The starting design is a helical minibinder of 89 residues, modelled against a TonB C-terminal domain-containing protein from a Flavobacteriaceae bacterium. All structures and binding outcomes here are predictions, with no laboratory measurement behind them.

Target sequence: MKRFLLFLPILMISLSSLAQPEPGIASLNFGDAIHIDDVSIEFVELISDSRCPEGVNCIRAGEAIVLVAIYRNGKFSHNKELVFHASGAVNQSAMQLFNSDYLNIHGLALYPYPKGLTKIVDQEYQLELQVN

Starting design: SILEHMEKNGQSPISIAYDLRNLVNDYFDPKRGEVKNYEEFIEELKELLGTDDEEFVEKIADKLVEKAKKKENDIADLYEFVMELLASQ

A model of the two together, with the target as the first chain:
């Protein structure tokens, strides 16, 4: 009996684990990038944040607009703008950053939310991503 | 009056400060140091303040533009501006 056969099942188990991305939520800080398989997502810019704080009656509810960059195999692919409405309701296809048979990445939320008279500096922003 | 307009619409000095920030951000071009679409800016500012007094609104607009040029237009700065405006009525 060949010792080679006992080693193959262990290696195949390891390969199966690598072939299936774990579902989850990832947090991406302003100016940072996240790397998932051959895809990278960079939080490039906070374009604007016009969201009305909670408990305040503004003329409009507003939205936050962020710019992300998508990279494939270390090469720039494209930019995408994500719009986070103050209502929280979003079109999931508009939040999609990457979609394949084995990996889906889309925008989920943007933190923090405006509060009081405090300015949110760009470095405080965190983009939440859903990774499936 | 501005106070009456605020009460009618359920607004507060902080809500006006946020509305002013958003309005300035929509119309002020920091690279050129000037307002884009000045006539639209004035009309929206009239609606925000609840007045048709164009001379008054243009004075407010000038002060807001001056603050934006000096980068003194964050929420705390605009809240102080609103409180000063209300005190002068």

The binder lays its second helix across target loops. Along it, Ser15, Tyr18, Asp19, Arg21 and Asn22 hydrogen-bond to the target's backbone, and Asp26 forms a salt bridge with target Arg60. The binder's Ile14, Ile75 and Tyr79 gather around target Leu117. This design is the current lead as we begin, and every swap is made in the binder.

The first mutant has lysine in place of Asn9, whose backbone hydrogen-bonds to target Asn57 from the first helix. The predicted affinity conferred by this swap roughly equals that of the current lead, which stays. Lys9 keeps the same bond, and a contact made through the backbone probably depends little on the side chain.

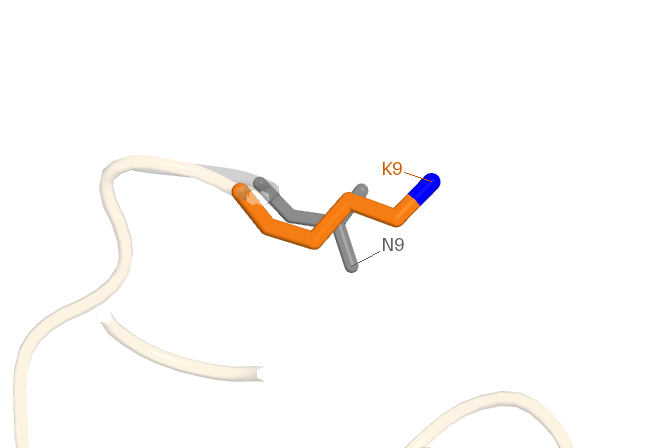
Lysine in place of Asn9, with the old side chain gray and the new one orange; target residues, blue in these close-ups, are too distant to appear here. Only one of the repeated predictions is pictured each time, with dashes for its possible hydrogen bonds; some don't hold up in repeat predictions, and the text doesn't count them.

Next come methionine in place of Asp19 and phenylalanine in place of Ile75. Asp19 lies against target Cys58 and Ile59 and hydrogen-bonds to the Ile59 backbone, while Ile75, in the fifth helix, touches target Leu117. Set against the current lead, the mutant loses heavily in predicted binding. It has no reliable placement on the target. Methionine cannot replace aspartate's polar bond and phenylalanine adds bulk, so either could be responsible.

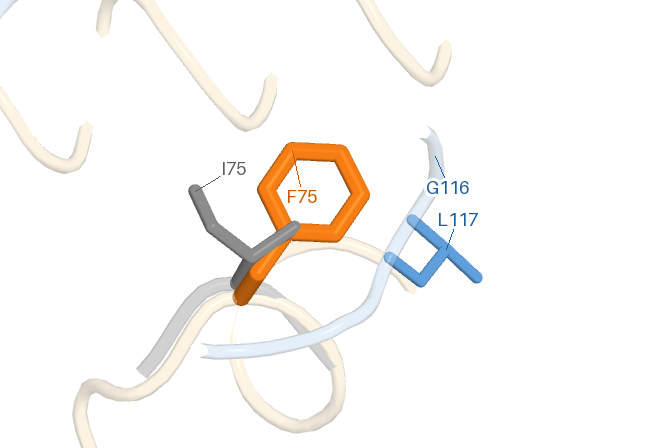
Phenylalanine in place of Ile75, overlaid on the earlier pose near target Gly116 and Leu117.

Another mutant has leucine in place of Tyr18 and aspartate in place of Asn22. Tyr18 rests on target Pro53 and hydrogen-bonds to the backbone of target Gly116; Asn22 touches target Ser50 and bonds to its backbone. Here the swaps sharply lower predicted binding. The pose becomes uncertain, perhaps because leucine lacks the ring and hydroxyl, or because aspartate lacks the amide's hydrogen-bond donor.

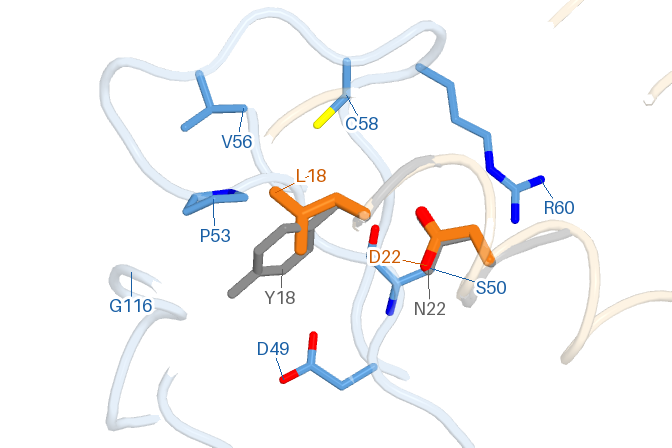
Leucine in place of Tyr18 and aspartate in place of Asn22, overlaid on the earlier pose near target Ser50, Pro53 and Gly116.

Now take glutamate in place of Asp19, the link to target Ile59, and tyrosine in place of Asp26, the partner of target Arg60. The pair confers a predicted affinity far behind the current lead's. No dependable pose emerges. Glutamate may overreach the backbone site, and tyrosine gives up the salt bridge, but their effects cannot be separated.

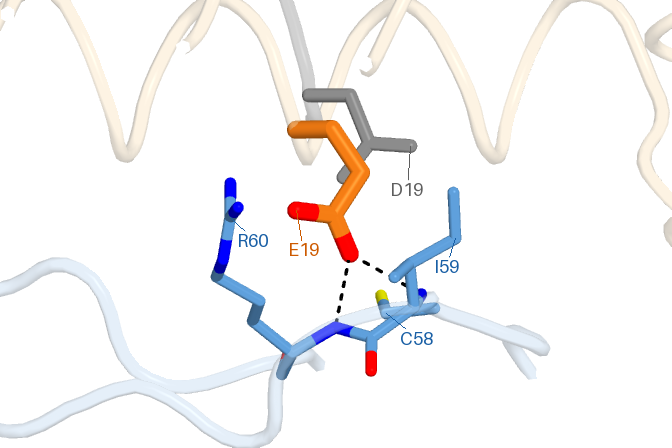
Glutamate in place of Asp19, beside target Cys58, Ile59 and Arg60.

Alanine in place of Ser15, which hydrogen-bonds to the backbone of target Asn57, comes with leucine in place of Ile75, on target Leu117. In predicted binding, the advantage goes to the current lead by a wide margin. The mutant cannot be positioned with confidence. Both swaps look mild, yet one removes a bonding hydroxyl and the other reshapes a hydrophobic contact, and either might matter.

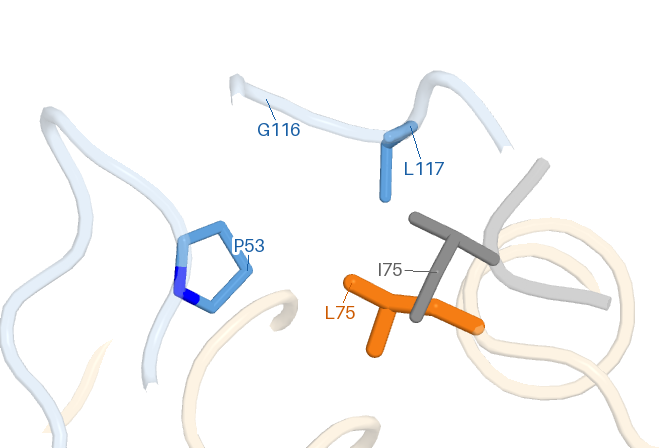
Leucine in place of Ile75, near target Pro53, Gly116 and Leu117.

Leucine in place of Tyr18 returns, now with threonine in place of Ile75, altering the contacts with target Pro53, Gly116 and Leu117. Here predicted binding falls steeply, and the binder's position is unresolved. Both side chains shrink and threonine adds polarity, which plausibly leaves this patch poorly covered.

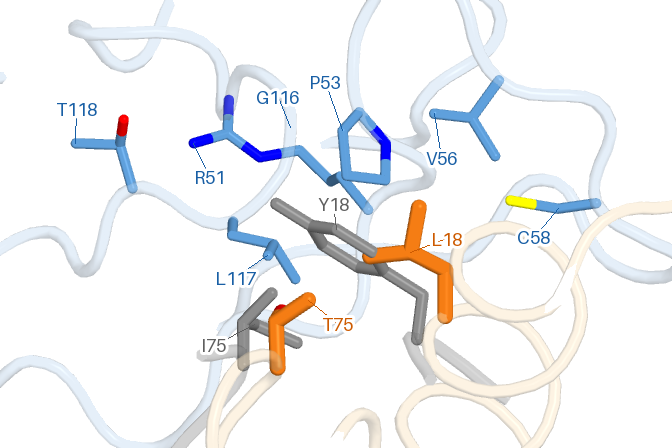
Leucine in place of Tyr18 and threonine in place of Ile75, near target Pro53, Gly116 and Leu117.

A single swap puts tryptophan in place of Arg21, which hydrogen-bonds to the backbone of target Asp49. The affinity expected from tryptophan trails far behind that of the current lead. No trustworthy pose remains. A rigid, bulky ring probably cannot reach that backbone as long, flexible arginine does.

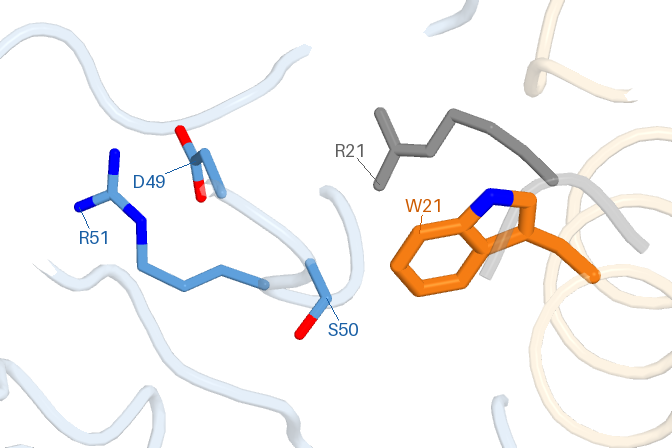
Tryptophan in place of Arg21, beside target Asp49, Ser50 and Arg51.

The following mutant has only arginine in place of Tyr18, the ring on target Pro53. Mutant versus current lead in computed binding: a large advantage to the lead. The model cannot settle on a placement. Arginine can donate hydrogen bonds, so the loss suggests that tyrosine's shape matters too; aromatic rings pack well against proline.

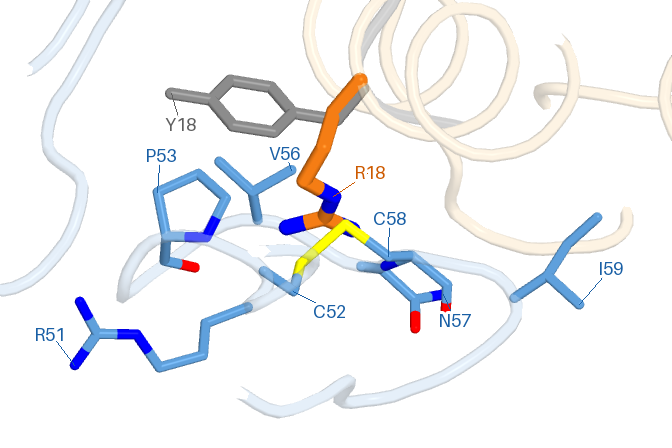
Arginine in place of Tyr18, overlaid on the earlier pose near target Arg51, Pro53 and Val56.

Consider serine in place of Asn22, the residue bonded to the backbone of target Ser50. Here the swap greatly raises predicted binding, and this mutant becomes the current lead. Ser22 changes partners, touching and hydrogen-bonding to target Arg60. Elsewhere, Asp19 gains a bond to the Arg60 backbone, Gln11 meets target Ile59, and Tyr18 reaches target Pro114. The smaller side chain seems to let the whole helix seat more snugly.

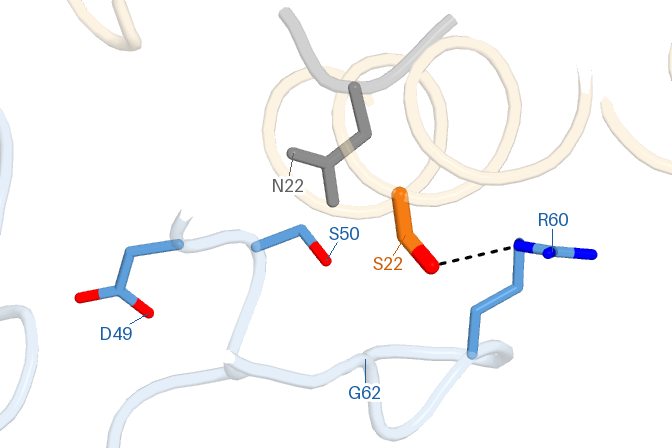
Serine in place of Asn22, among target Asp49, Ser50, Arg60 and Gly62.

With Ser22 carried forward, the next mutant has aspartate in place of Leu23, which lies against target Arg60. Its predicted affinity trails that of the current lead. Asp23 does form a salt bridge with Arg60, and the binder's Glu44 gains a backbone hydrogen bond to it, but Ser22 loses its hydrogen bond and Asp26 its salt bridge. The new charge apparently draws the arginine away from its existing partners.

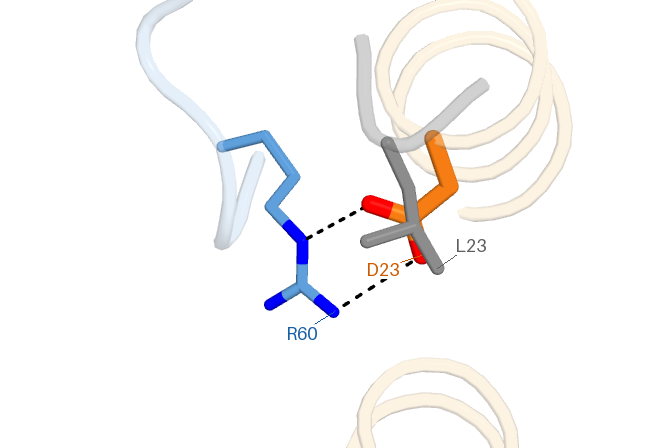
Aspartate in place of Leu23, beside target Arg60.

Glutamine in place of Asp26 is paired with aspartate in place of Glu44, in the third helix. Both original residues form salt bridges with target Arg60, and Asp26 also sits near the like charge of target Glu63. Against the current lead, predicted binding is about a tie, so the lead stands. Gln26 hydrogen-bonds to Arg60, while the shorter Asp44 hardly reaches it. Relief from Glu63's repulsion may offset the lost bridges.

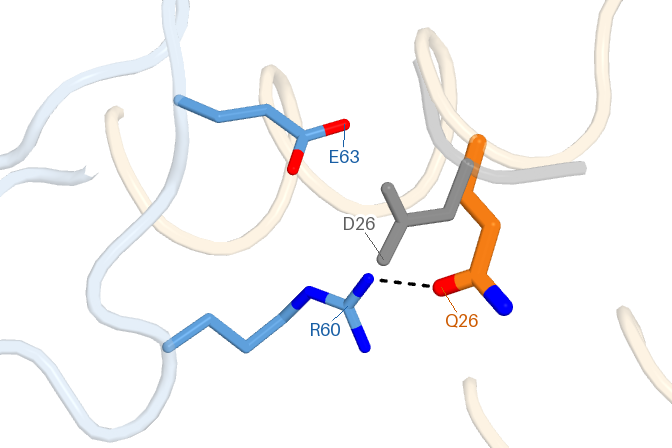
Glutamine in place of Asp26, near target Arg60 and Glu63.

Then comes glutamine in place of Tyr18, now resting on target Pro53 and Pro114, with threonine in place of Ser22, bonded to target Arg60. Here the swaps cut predicted binding severely, leaving no credible pose. Losing the ring fits the earlier results at position 18, though threonine's extra methyl could also crowd the interface.

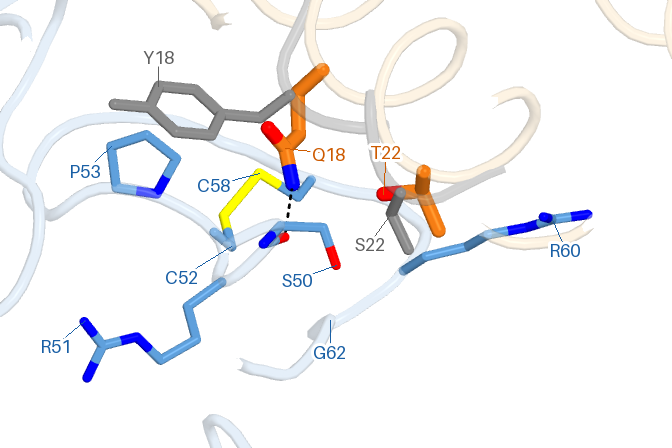
Glutamine in place of Tyr18 and threonine in place of Ser22, near target Ser50, Pro53 and Arg60.

Tyrosine in place of Arg21 revisits the hydrogen bond to the backbone of target Asp49. The modelled affinity it confers falls short of the current lead's. Tyr21 lies against target Asp49 and Ser50 without that bond, while Asp19 loses its packing on target Arg60 and the binder's Asp74 its packing on target Lys119. As with tryptophan, a ring seems a poor substitute for arginine's polar tip.

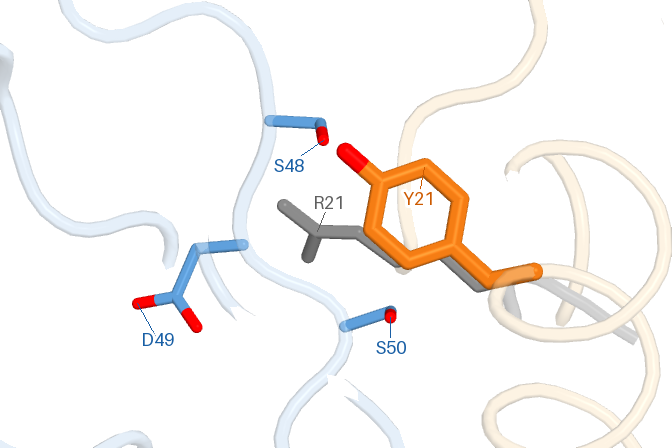
Tyrosine in place of Arg21, beside target Ser48, Asp49 and Ser50.

The next mutant combines phenylalanine in place of Tyr18, which bonds to target Gly116, with asparagine in place of Asp74, a loop residue salt-bridged to target Lys119. The comparison of predicted binding strongly favors the current lead. The mutant's pose is indeterminate. The ring survives, but a hydroxyl and a charge disappear together, so neither can be singled out.

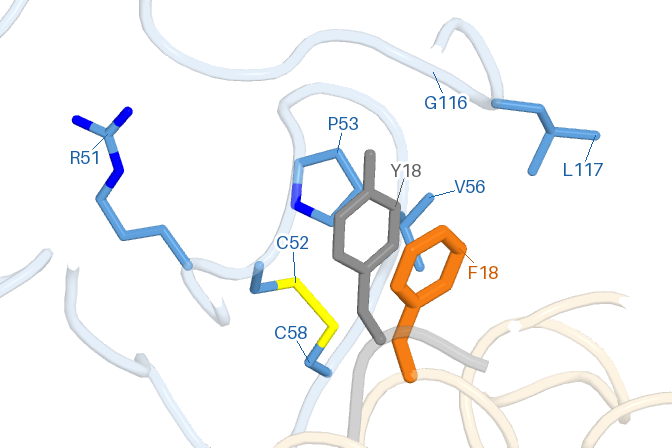
Phenylalanine in place of Tyr18, near target Pro53, Gly116 and Leu117.

Now arginine goes in place of Leu23, against target Arg60. Here the swap lowers predicted binding drastically. Arg23 still touches Arg60 but brings a like charge close, and Ser22's contacts and Asp19's packing with that residue are lost. Repulsion and bulk probably displace it. Either charge at position 23 thus appears to disturb Arg60's other partners.

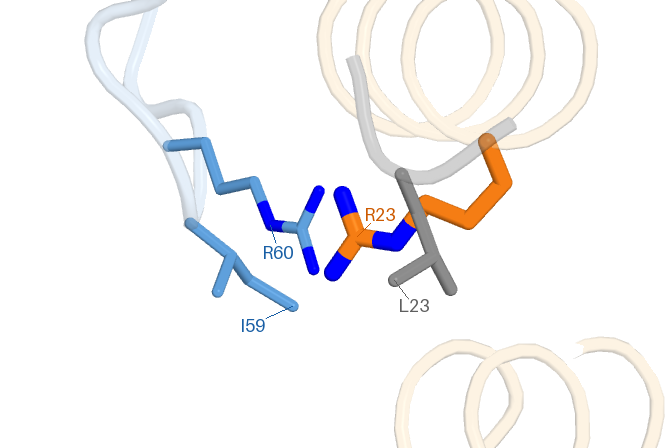
Arginine in place of Leu23, near target Ile59 and Arg60.

Another single swap sets methionine in place of Ser15, which touches target Asn57 and bonds to its backbone. The resulting predicted affinity lies far below the current lead's. Met15 contacts target Val56 and Asn57, and Tyr18 gains target Cys58, but the serine's bond is gone. So are the backbone bonds from Asn9 and Gly10 to Asn57 and Gln11's contact with target Ile59. The longer side chain likely wedges this end of the binder away.

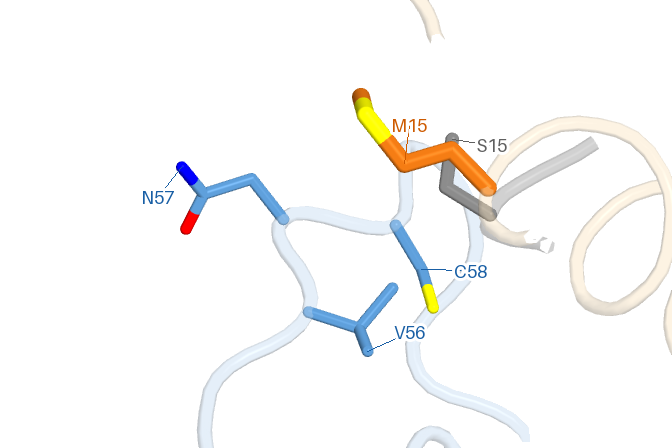
Methionine in place of Ser15, beside target Val56, Asn57 and Cys58.

Tyrosine in place of Arg21, the link to target Asp49, now comes with tyrosine in place of Asn25, which only grazes target Ser48 and Ser50. On predicted binding, the current lead wins by a long way. Tyr21 meets target Ser50, and Tyr25 meets target Ser48 and Ile65, but Gly10 loses target Asn57 and Asp74 loses target Lys119. Tyr21 alone cost less, so the second ring may shift the binder further from its distant contacts.

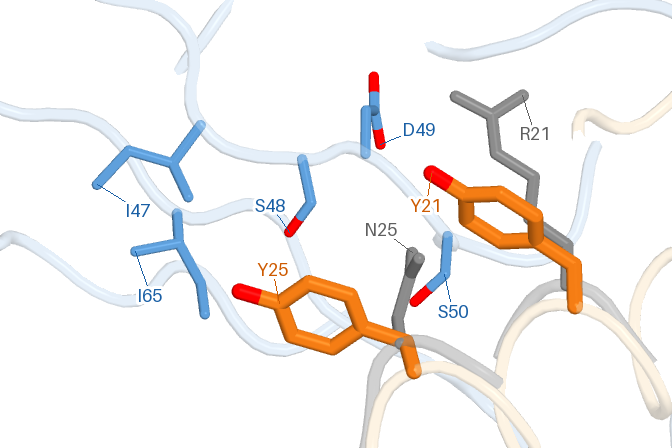
Tyrosines in place of Arg21 and Asn25, near target Ser48, Asp49, Ser50 and Ile65.

Isoleucine in place of Asp26 and glycine in place of Glu44 alter both salt-bridge partners of target Arg60. Here the pair lowers predicted binding. Both new residues make only marginal contact with Arg60; Ser22's bond and Asp19's packing there vanish, as does Gln11's contact with target Ile59. Unlike the earlier glutamine and aspartate, these side chains offer nothing polar, which may leave the arginine unanchored.

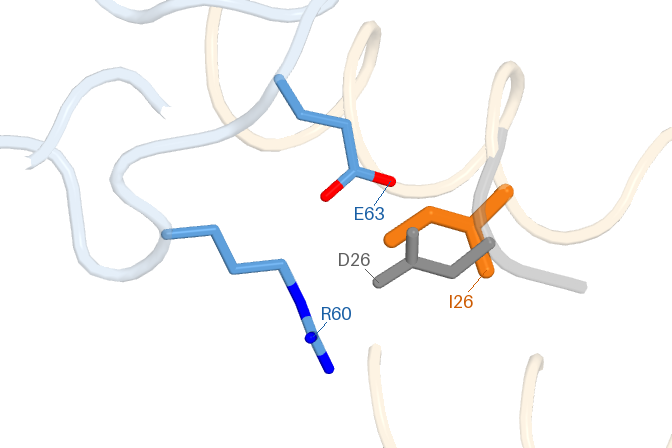
Isoleucine in place of Asp26, near target Arg60 and Glu63.

Take alanine in place of Leu23, against target Arg60, together with glutamate in place of Asp26, which bridges to Arg60 near target Glu63. The predicted affinity conferred by these swaps exceeds that of the current lead, and both are kept. Ala23 still touches Arg60, and Glu26 holds the salt bridge without the close approach to Glu63. Asp19 loses its packing on Arg60, but Glu44 gains such a contact, Leu48 meets target Ile59, and Gln11 bonds to the backbone of target Asn57. Alanine may make room while glutamate supplies reach, although neither was tested alone.

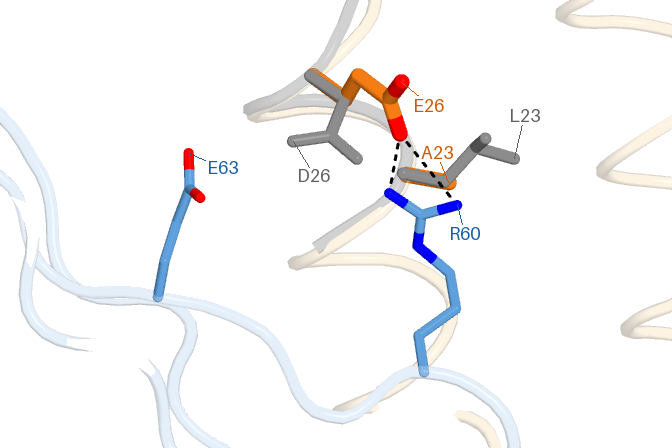
Alanine in place of Leu23 and glutamate in place of Asp26, near target Arg60 and Glu63.

This mutant is the best design overall, differing from the start at Ser22, Ala23 and Glu26. Its predicted binding is far stronger than the starting design's, and its interface is modelled with confidence.

Final design: SILEHMEKNGQSPISIAYDLRSAVNEYFDPKRGEVKNYEEFIEELKELLGTDDEEFVEKIADKLVEKAKKKENDIADLYEFVMELLASQ

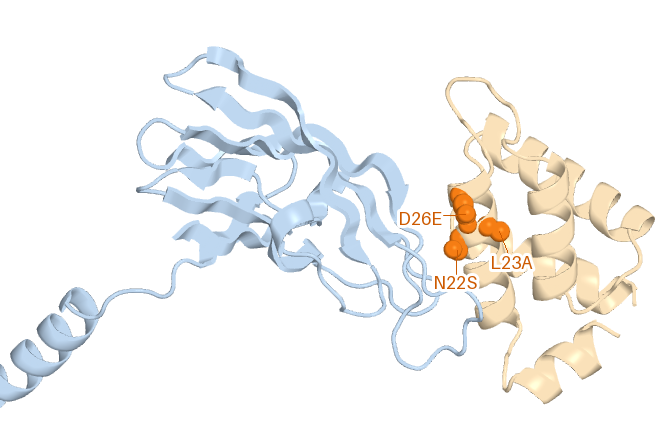
The final complex, with the target pale blue, the binder pale orange and the side chains changed from the start as orange spheres.

The predictions favor a binder that surrounds target Arg60 without crowding it: a small hydrogen-bonding serine at 22, an uncharged residue such as alanine at 23, and polar partners at 26 and 44, both glutamates in the best design. They also favor side chains that fit the target's exposed loop backbone, with Ser15 at target Asn57, Arg21 at target Asp49, and Tyr18 bonding to target Gly116 while covering the nearby prolines. Asp19, bonded to target Ile59 and Arg60, and the binder's Ile14, Ile75 and Tyr79, around target Leu117, complete the core, though 19 and 75 were changed only in pairs and 14 and 79 never.

Position 9 appears tolerant. The predictions argue against replacing Tyr18, adding bulk at 15, putting rings at 21 and probably 25, placing either charge at 23, or stripping polarity from both 26 and 44. On this target, a new local contact is not expected to pay when it costs established hydrogen bonds and salt bridges.